# Mutating a nanobody against a RelE/StbE family toxin

The target was a bacterial addiction module toxin of the RelE/StbE family.

Target sequence: MKYNVELSDRFKREFKKLDKYTQKIIRSWIDKNLVGTENPRQYGKGLTANRSGQWRYRIGDYRLICQIEDSELIILALSVGHRR

Starting nanobody, numbered sequentially along the chain: QVQLVESGGGSVQAGGSLRLSCAASGKTEFINYLGWFRQAPGKEREGVAALQTFDGRTYYADSVKGRFTVSLDNAKNTVYLQMNSLKPEDTALYYCAALESLRPDRLNPSIYDYWGQGTQVTVSA

Backbone model:
Amino acid sequence: MKYNVELSDRFKREFKKLDKYTQKIIRSWIDKNLVGTENPRQYGKGLTANRSGQWRYRIGDYRLICQIEDSELIILALSVGHRR
Amino acid sequence: QVQLVESGGGSVQAGGSLRLSCAASGKTEFINYLGWFRQAPGKEREGVAALQTFDGRTYYADSVKGRFTVSLDNAKNTVYLQMNSLKPEDTALYYCAALESLRPDRLNPSIYDYWGQGTQVTVSA
Repeated sequence: MKYNVELSDRFKREFKKLDKYTQKIIRSWIDKNLVGTENPRQYGKGLTANRSGQWRYRIGDYRLICQIEDSELIILALSVGHRR
Repeated sequence: QVQLVESGGGSVQAGGSLRLSCAASGKTEFINYLGWFRQAPGKEREGVAALQTFDGRTYYADSVKGRFTVSLDNAKNTVYLQMNSLKPEDTALYYCAALESLRPDRLNPSIYDYWGQGTQVTVSA
């Protein structure tokens, strides 16, 4: 069963502030590693219990926070930002 | 919202070529795929070609591989479909479509969010 990636409004606002080169890197990483995956938790780390279903991925100097909705097979990109 | 306007359709003899254009406007910054679809009379709409806007990767239906080429002019927000070695079975209404979601089934018409009005391509024997 393969997951799709959807983009939240928050993610879009934060993503838009990044330069074009960084945007390309992040989109390409998502395409390579998350789009159509059968194991969205293969990479990254789960967040605390208070954020059940949320998963953090590291993409170079950037952090991608997603909500993994297993019943819908959706990885919802919630936010993106520099790790520091 | 995204608006898509196709042009370049027409009539041509078998073996000929046509180039379709699709101008995209509106909130295009989050469009991840641009695709060409077609619907012949009495048939379901089918995927022809698609292009990933962020890296230029392309996908083609088997029936058109080697004959059709999809390309994007980022400066003009315009996607093209170069159709060579046309056959009568390529006769159809051709649609441009755009998709915001990131999906593995990029040639599936049912997942696309925005559609143009279509441009007719007719290939005579």

None of these binders was made or tested, so every structure and binding effect is a prediction.

## Round 1: N32S/P104S

We began with N32S/P104S, which far outperformed the starting nanobody in silico. In CDR3, P104 had rested against target G36, whereas serine made a backbone hydrogen bond to target N4. Proline has no backbone NH, so replacing it plausibly helped the loop pair with that strand. In CDR1, S32 only grazed target R27, while binder F30 gained a backbone hydrogen bond to that arginine. We carried both mutations forward, their contributions unresolved.

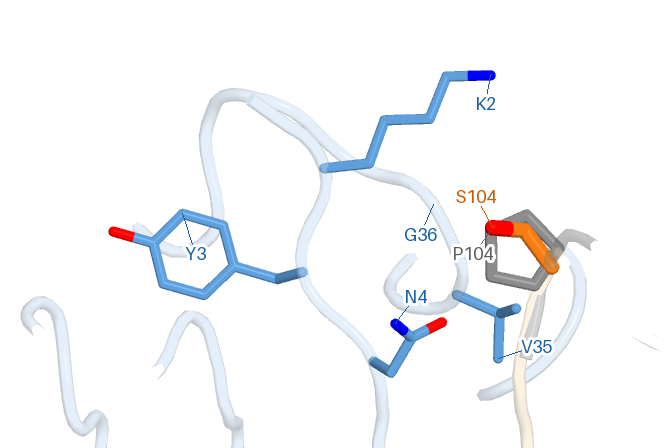
P104S beside target N4, V35 and G36, with the old side chain gray, the new one orange and target residues blue. Each close-up shows one of several predicted models, with close polar atoms joined by dashes; the description keeps to bonds found in a majority of the models.

## Round 2: S101G/S104L

S101G/S104L was predicted to weaken binding relative to the best design so far. Glycine gave up serine's hydrogen bond to target E6. Leucine kept the backbone bond to target N4 and reached K2, V35 and G36, but that added contact may not have offset a more flexible CDR3.

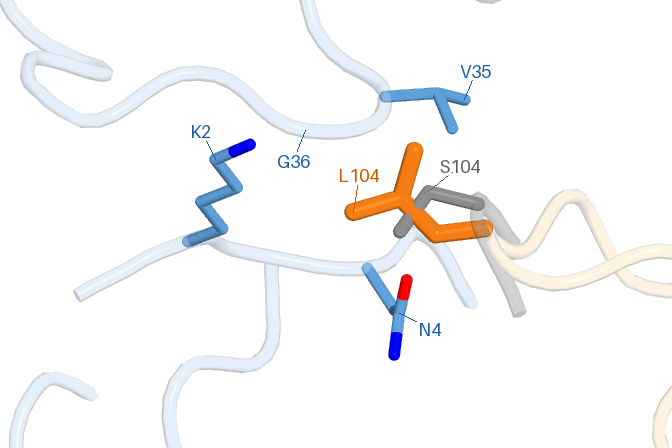
S104L with target K2, N4, V35 and G36.

## Round 3: I31L/F54L

With I31L/F54L, predicted binding was much weaker, and the complex could not be modelled reliably. Binder I31 had only brushed target R27, but F54, in CDR2, had lain across R27, S28 and D31 on a target helix. Losing that broad ring was the likelier cause.

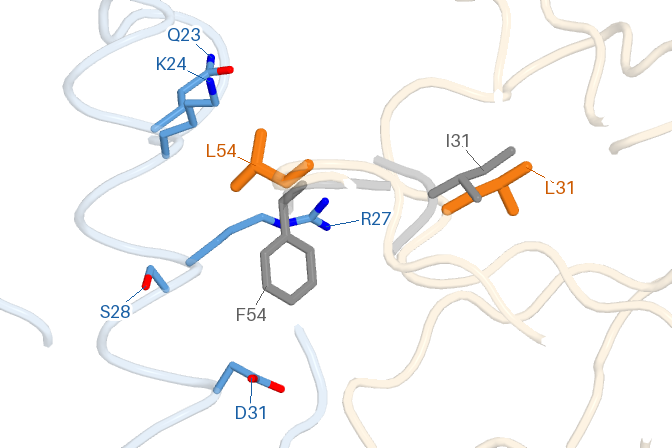
I31L/F54L near target R27, S28 and D31.

## Round 4: S32A/Y33R

S32A/Y33R underperformed heavily in silico, leaving the binder's placement uncertain. These CDR1 residues had made only glancing contact with target R27 and D31, respectively, which explained little. Perhaps they supported the loop's shape.

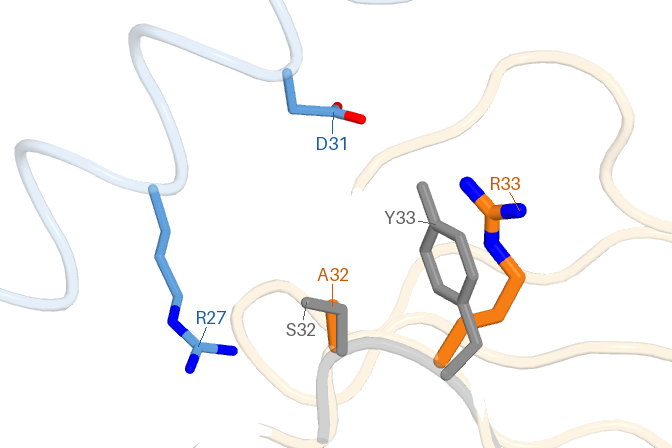
S32A/Y33R with target R27 and D31.

## Round 5: I31V/S104G/D105E

Next came I31V/S104G/D105E, predicted to weaken binding greatly. V31 gained a backbone hydrogen bond to target R27, G104 kept the one to target N4, and E105 lost only aspartate's faint touch on N4. The contacts did not account for the drop, although glycine may have loosened CDR3.

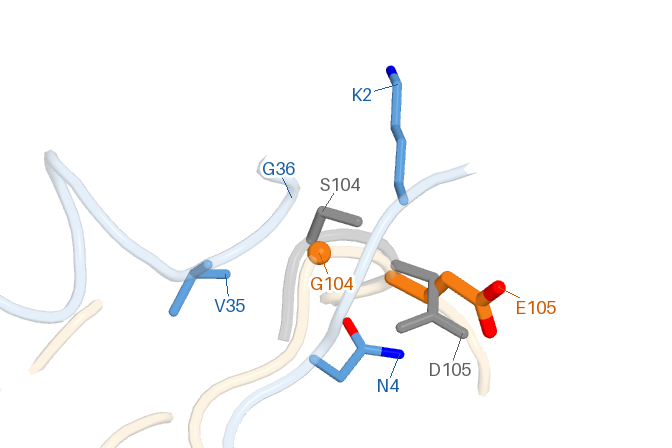
S104G/D105E near target N4, V35 and G36.

## Round 6: F54Y/S101D/R106K

Predicted binding was far weaker for F54Y/S101D/R106K. Tyrosine traded contact with target D31 for K24, while lysine preserved arginine's salt bridge to D31. At binder position 101, aspartate hydrogen-bonded to the backbone of target L7, but also put a negative charge beside E6, serine's former partner. That repulsion may have contributed.

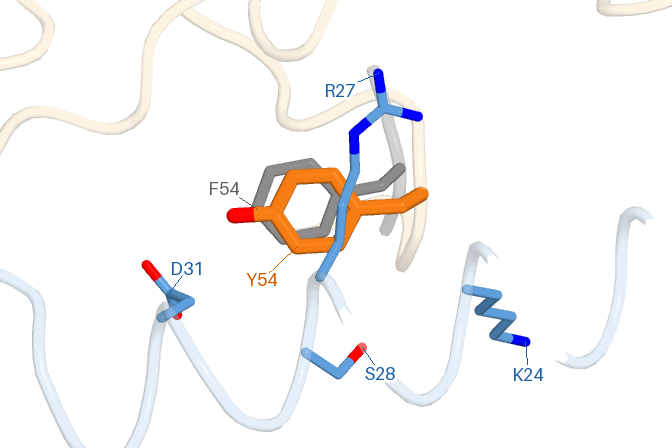
F54Y with target K24, R27, S28 and D31.

## Round 7: Q52R/F54D

Q52R/F54D, both in CDR2, underperformed by a wide margin in silico and gave no dependable model of the complex. Binder Q52 had just skimmed target D31. Aspartate at 54 replaced the ring covering the helix with a small acid, probably a poor neighbor for D31.

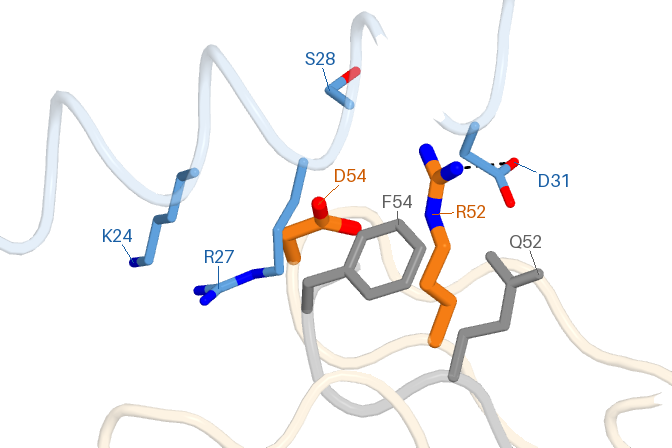
Q52R/F54D near target R27, S28 and D31.

## Round 8: E100K/R103Q

E100K/R103Q was predicted to weaken binding sharply, with the binding geometry unresolved. In CDR3, E100 had formed a salt bridge with target K12, and R103 had leaned on target N4. The charge reversal was the natural suspect, since it would set lysine against lysine.

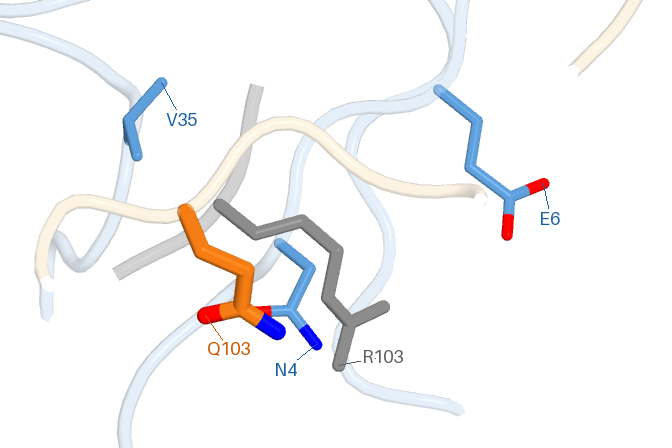
R103Q with target N4, E6 and V35.

## Round 9: I31F/R103L

For I31F/R103L, predicted binding was much weaker. Leucine still touched target N4, and F31 made a backbone hydrogen bond to target R27. However, binder F30 lost its own bond to R27, and binder S101 lost its bond to target E6. These hydrophobic replacements may have unsettled their neighbors.

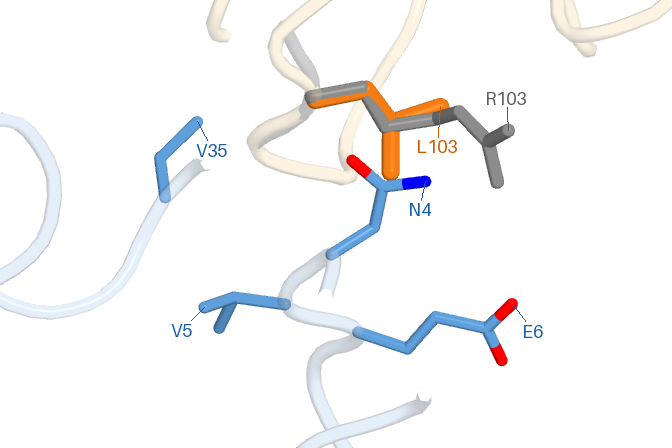
R103L with target N4, V5, E6 and V35.

## Round 10: R103Y/S104T

R103Y/S104T greatly outperformed the best design so far in silico. Where arginine had contacted only target N4, tyrosine lay across N4 and E6 and hydrogen-bonded to E6, a bond that binder S101 gave up. A flat ring with a hydroxyl seemed well suited to this polar strand. T104 kept the backbone bond to N4 and, along with binder L102, gained contact with target V35. Both mutations were carried forward.

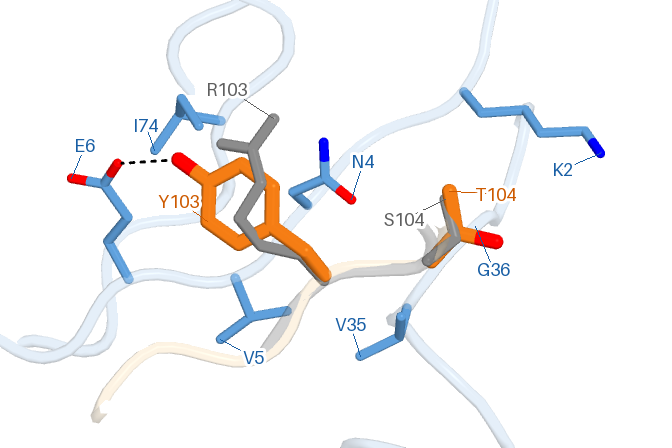
R103Y/S104T with target N4, E6 and V35.

## Round 11: D55G/L102F

D55G/L102F was predicted to weaken binding substantially. Glycine removed a CDR2 acid that had sat close to target D31. F102 kept leucine's backbone pairing with target V5 and its contacts with I30 and V35, and extended to L7 and R27. Those changes looked favorable, so the contacts left the result unexplained. The ring may have crowded the site, or glycine may have destabilized CDR2.

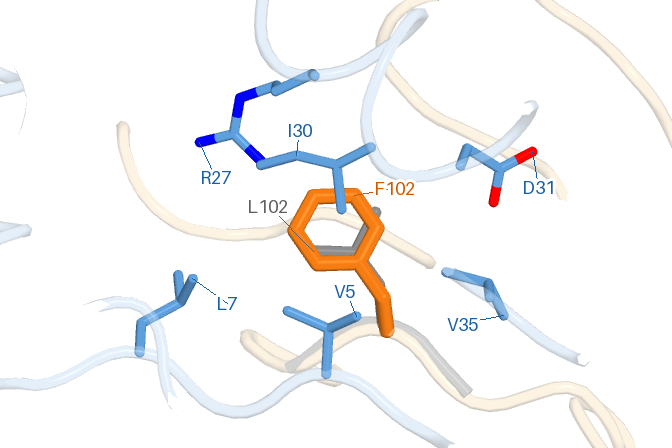
L102F among target V5, L7, R27, I30 and V35.

## Round 12: F30Y/F54A

Predicted binding fell steeply with F30Y/F54A. Y30 still lay against target K12 and K16 but lost the backbone hydrogen bond to R27. Alanine at 54 touched only target R27, giving up S28 and D31. Either loss could have loosened the hold on the target's helices.

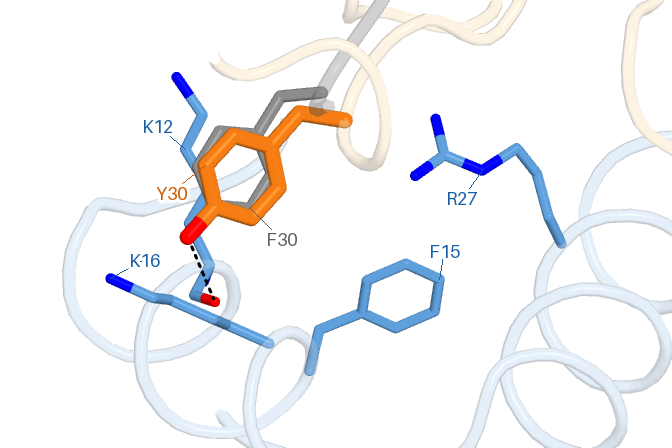
F30Y with target K12, F15, K16 and R27.

## Round 13: F30L/I31T/T104S

F30L/I31T/T104S was predicted to strengthen binding over the best design so far. Leucine preserved phenylalanine's contacts with target K12, K16 and R27, suggesting that an aliphatic group sufficed against the lysines' hydrocarbon stems. T31 remained peripheral, and S104 kept the backbone bond to target N4 while losing V35. Binder E29 lost its salt bridge to target K16, and binder K27 now sat near that like charge. The contacts did not explain the gain, and all three mutations were carried forward.

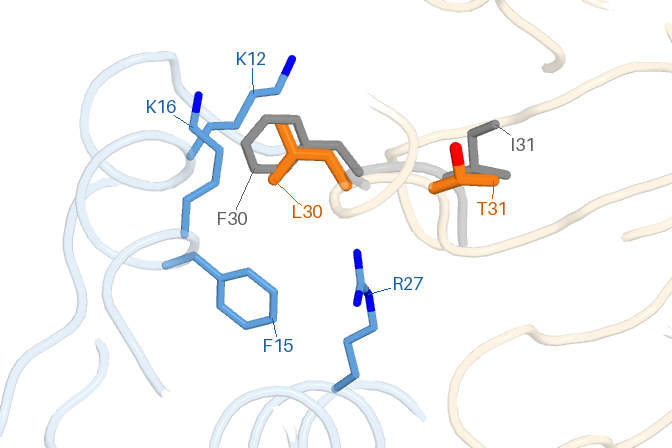
F30L/I31T with target K12, F15, K16 and R27.

## Round 14: F54Y/L102V

F54Y/L102V underperformed severely in silico, and no trustworthy complex emerged. Tyrosine added a hydroxyl to the ring lying on the target helix. Valine shortened the side chain that had reached target I30 and V35, and perhaps could not fill that hydrophobic patch.

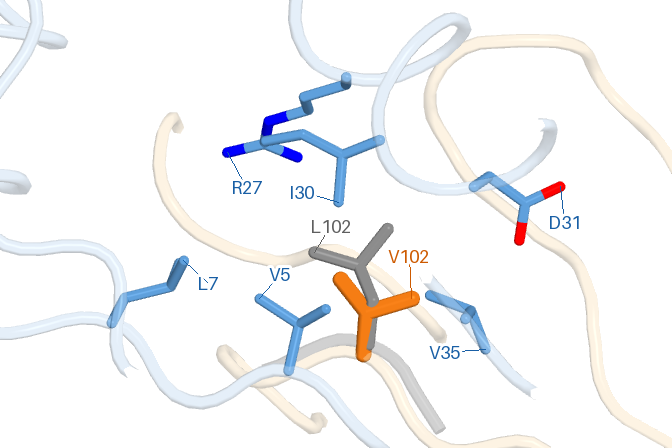
L102V with target V5, I30 and V35.

## Round 15: K27D/L30Y/Y103E

With K27D/L30Y/Y103E, predicted binding was far weaker. D27 removed the like-charge pairing with target K16, binder E29 regained its salt bridge there, and Y30 kept leucine's contacts. E103 hydrogen-bonded to target N4 but faced E6 with another acid. That repulsion, together with the lost ring, may have outweighed the better charge match in CDR1.

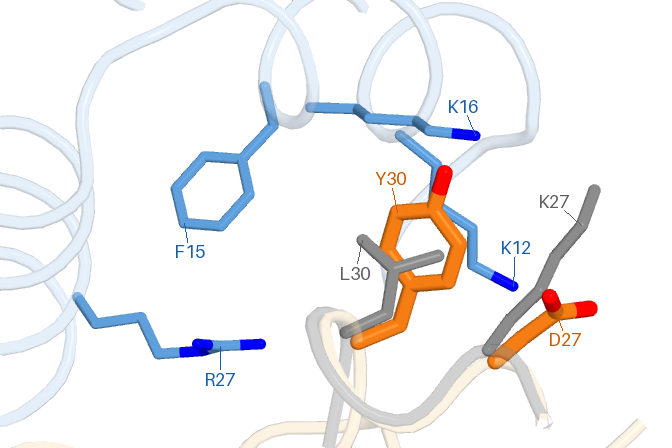
K27D/L30Y near target K12, K16 and R27.

## Round 16: F54R/L102I

F54R/L102I was predicted to weaken binding greatly, and the model could not place the binder with confidence. Arginine would bring positive charge near target K24 and R27. Isoleucine, branched close to the backbone, might fit target I30 and V35 less well than leucine had.

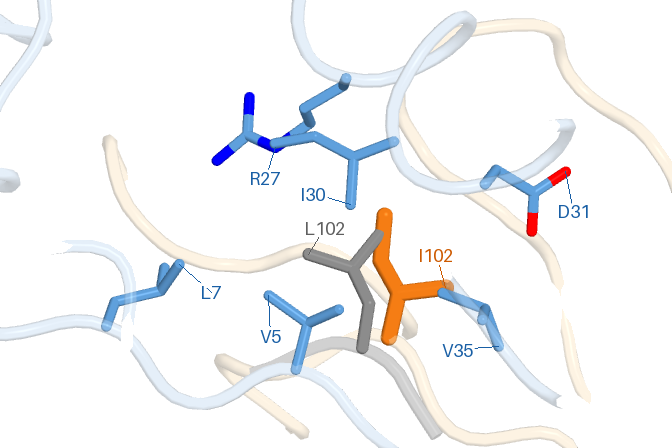
L102I laid onto the earlier design's pose, with target V5, I30 and V35.

## Round 17: D55E/Y103R

D55E/Y103R underperformed markedly in silico. E55 hydrogen-bonded to target S28 instead of crowding D31, and R103 formed a salt bridge with target E6. However, binder R106 lost its bridge to target D31, and binder L102 lost contact with target V35. Here, charge complementarity at 103 apparently could not make up for the missing ring and these losses.

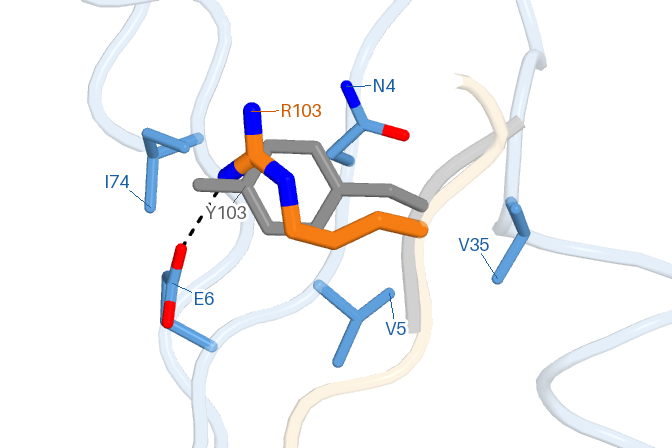
Y103R with target N4, E6 and V35.

## Round 18: F54L/R57E

Predicted binding was much weaker for F54L/R57E. Leucine touched target K24 and R27 but left S28 and D31. Also in CDR2, R57 had formed a salt bridge with target D31, and glutamate made no lasting contact. Both mutations thus withdrew from the same aspartate, a plausible reason for the drop.

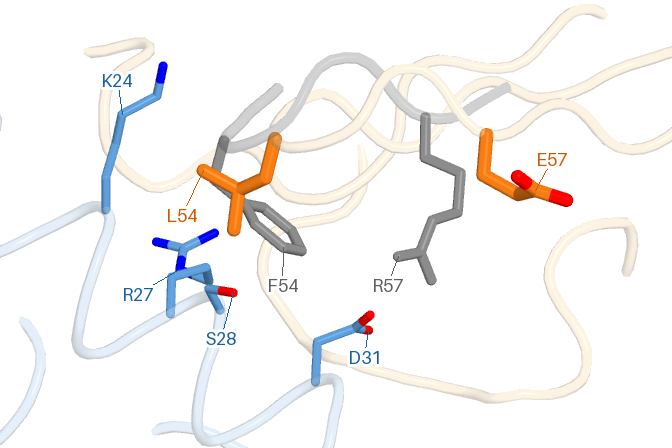
F54L/R57E with target K24, R27, S28 and D31.

## What this target wants from a binder

The best design overall came from round 13 and carried F30L/I31T/N32S/R103Y/P104S. It far outperformed the starting nanobody in silico, with a confidently modelled interface.

Final sequence: QVQLVESGGGSVQAGGSLRLSCAASGKTELTSYLGWFRQAPGKEREGVAALQTFDGRTYYADSVKGRFTVSLDNAKNTVYLQMNSLKPEDTALYYCAALESLYSDRLNPSIYDYWGQGTQVTVSA

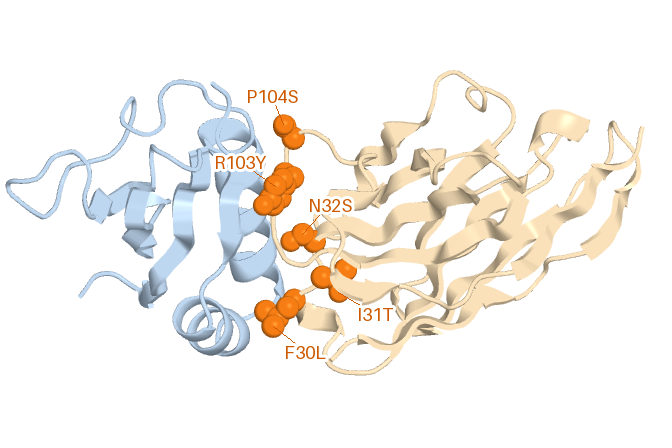
The final complex, with the target pale blue, the binder pale orange and side chains that differ from the start as orange spheres.

Mutations always came in combination, so these preferences are inferences. Along the target's N4–E6 strand, the predictions favored a CDR3 that pairs through its backbone, with L102 bonding to target V5 and a small polar residue at 104, serine or threonine, bonding to N4. They favored leucine at 102 against target I30 and V35, and tyrosine at 103 across N4 and E6.

On the helices, they favored leucine or phenylalanine at binder position 30 against target K12 and K16, with the CDR1 backbone and S32 hydrogen-bonding to target R27. They also favored phenylalanine at 54, as every variant replacing it was predicted to bind far more weakly. The preferred charges were an acid at binder 100 for target K12 and arginines at binder 57 and 106 for target D31.

The predictions argued against acids facing target E6, a base at binder 100, glycine in the contacting loops, and reshaping L102. Extra contacts, or relief of a like-charge pair, did not by themselves signal stronger predicted binding.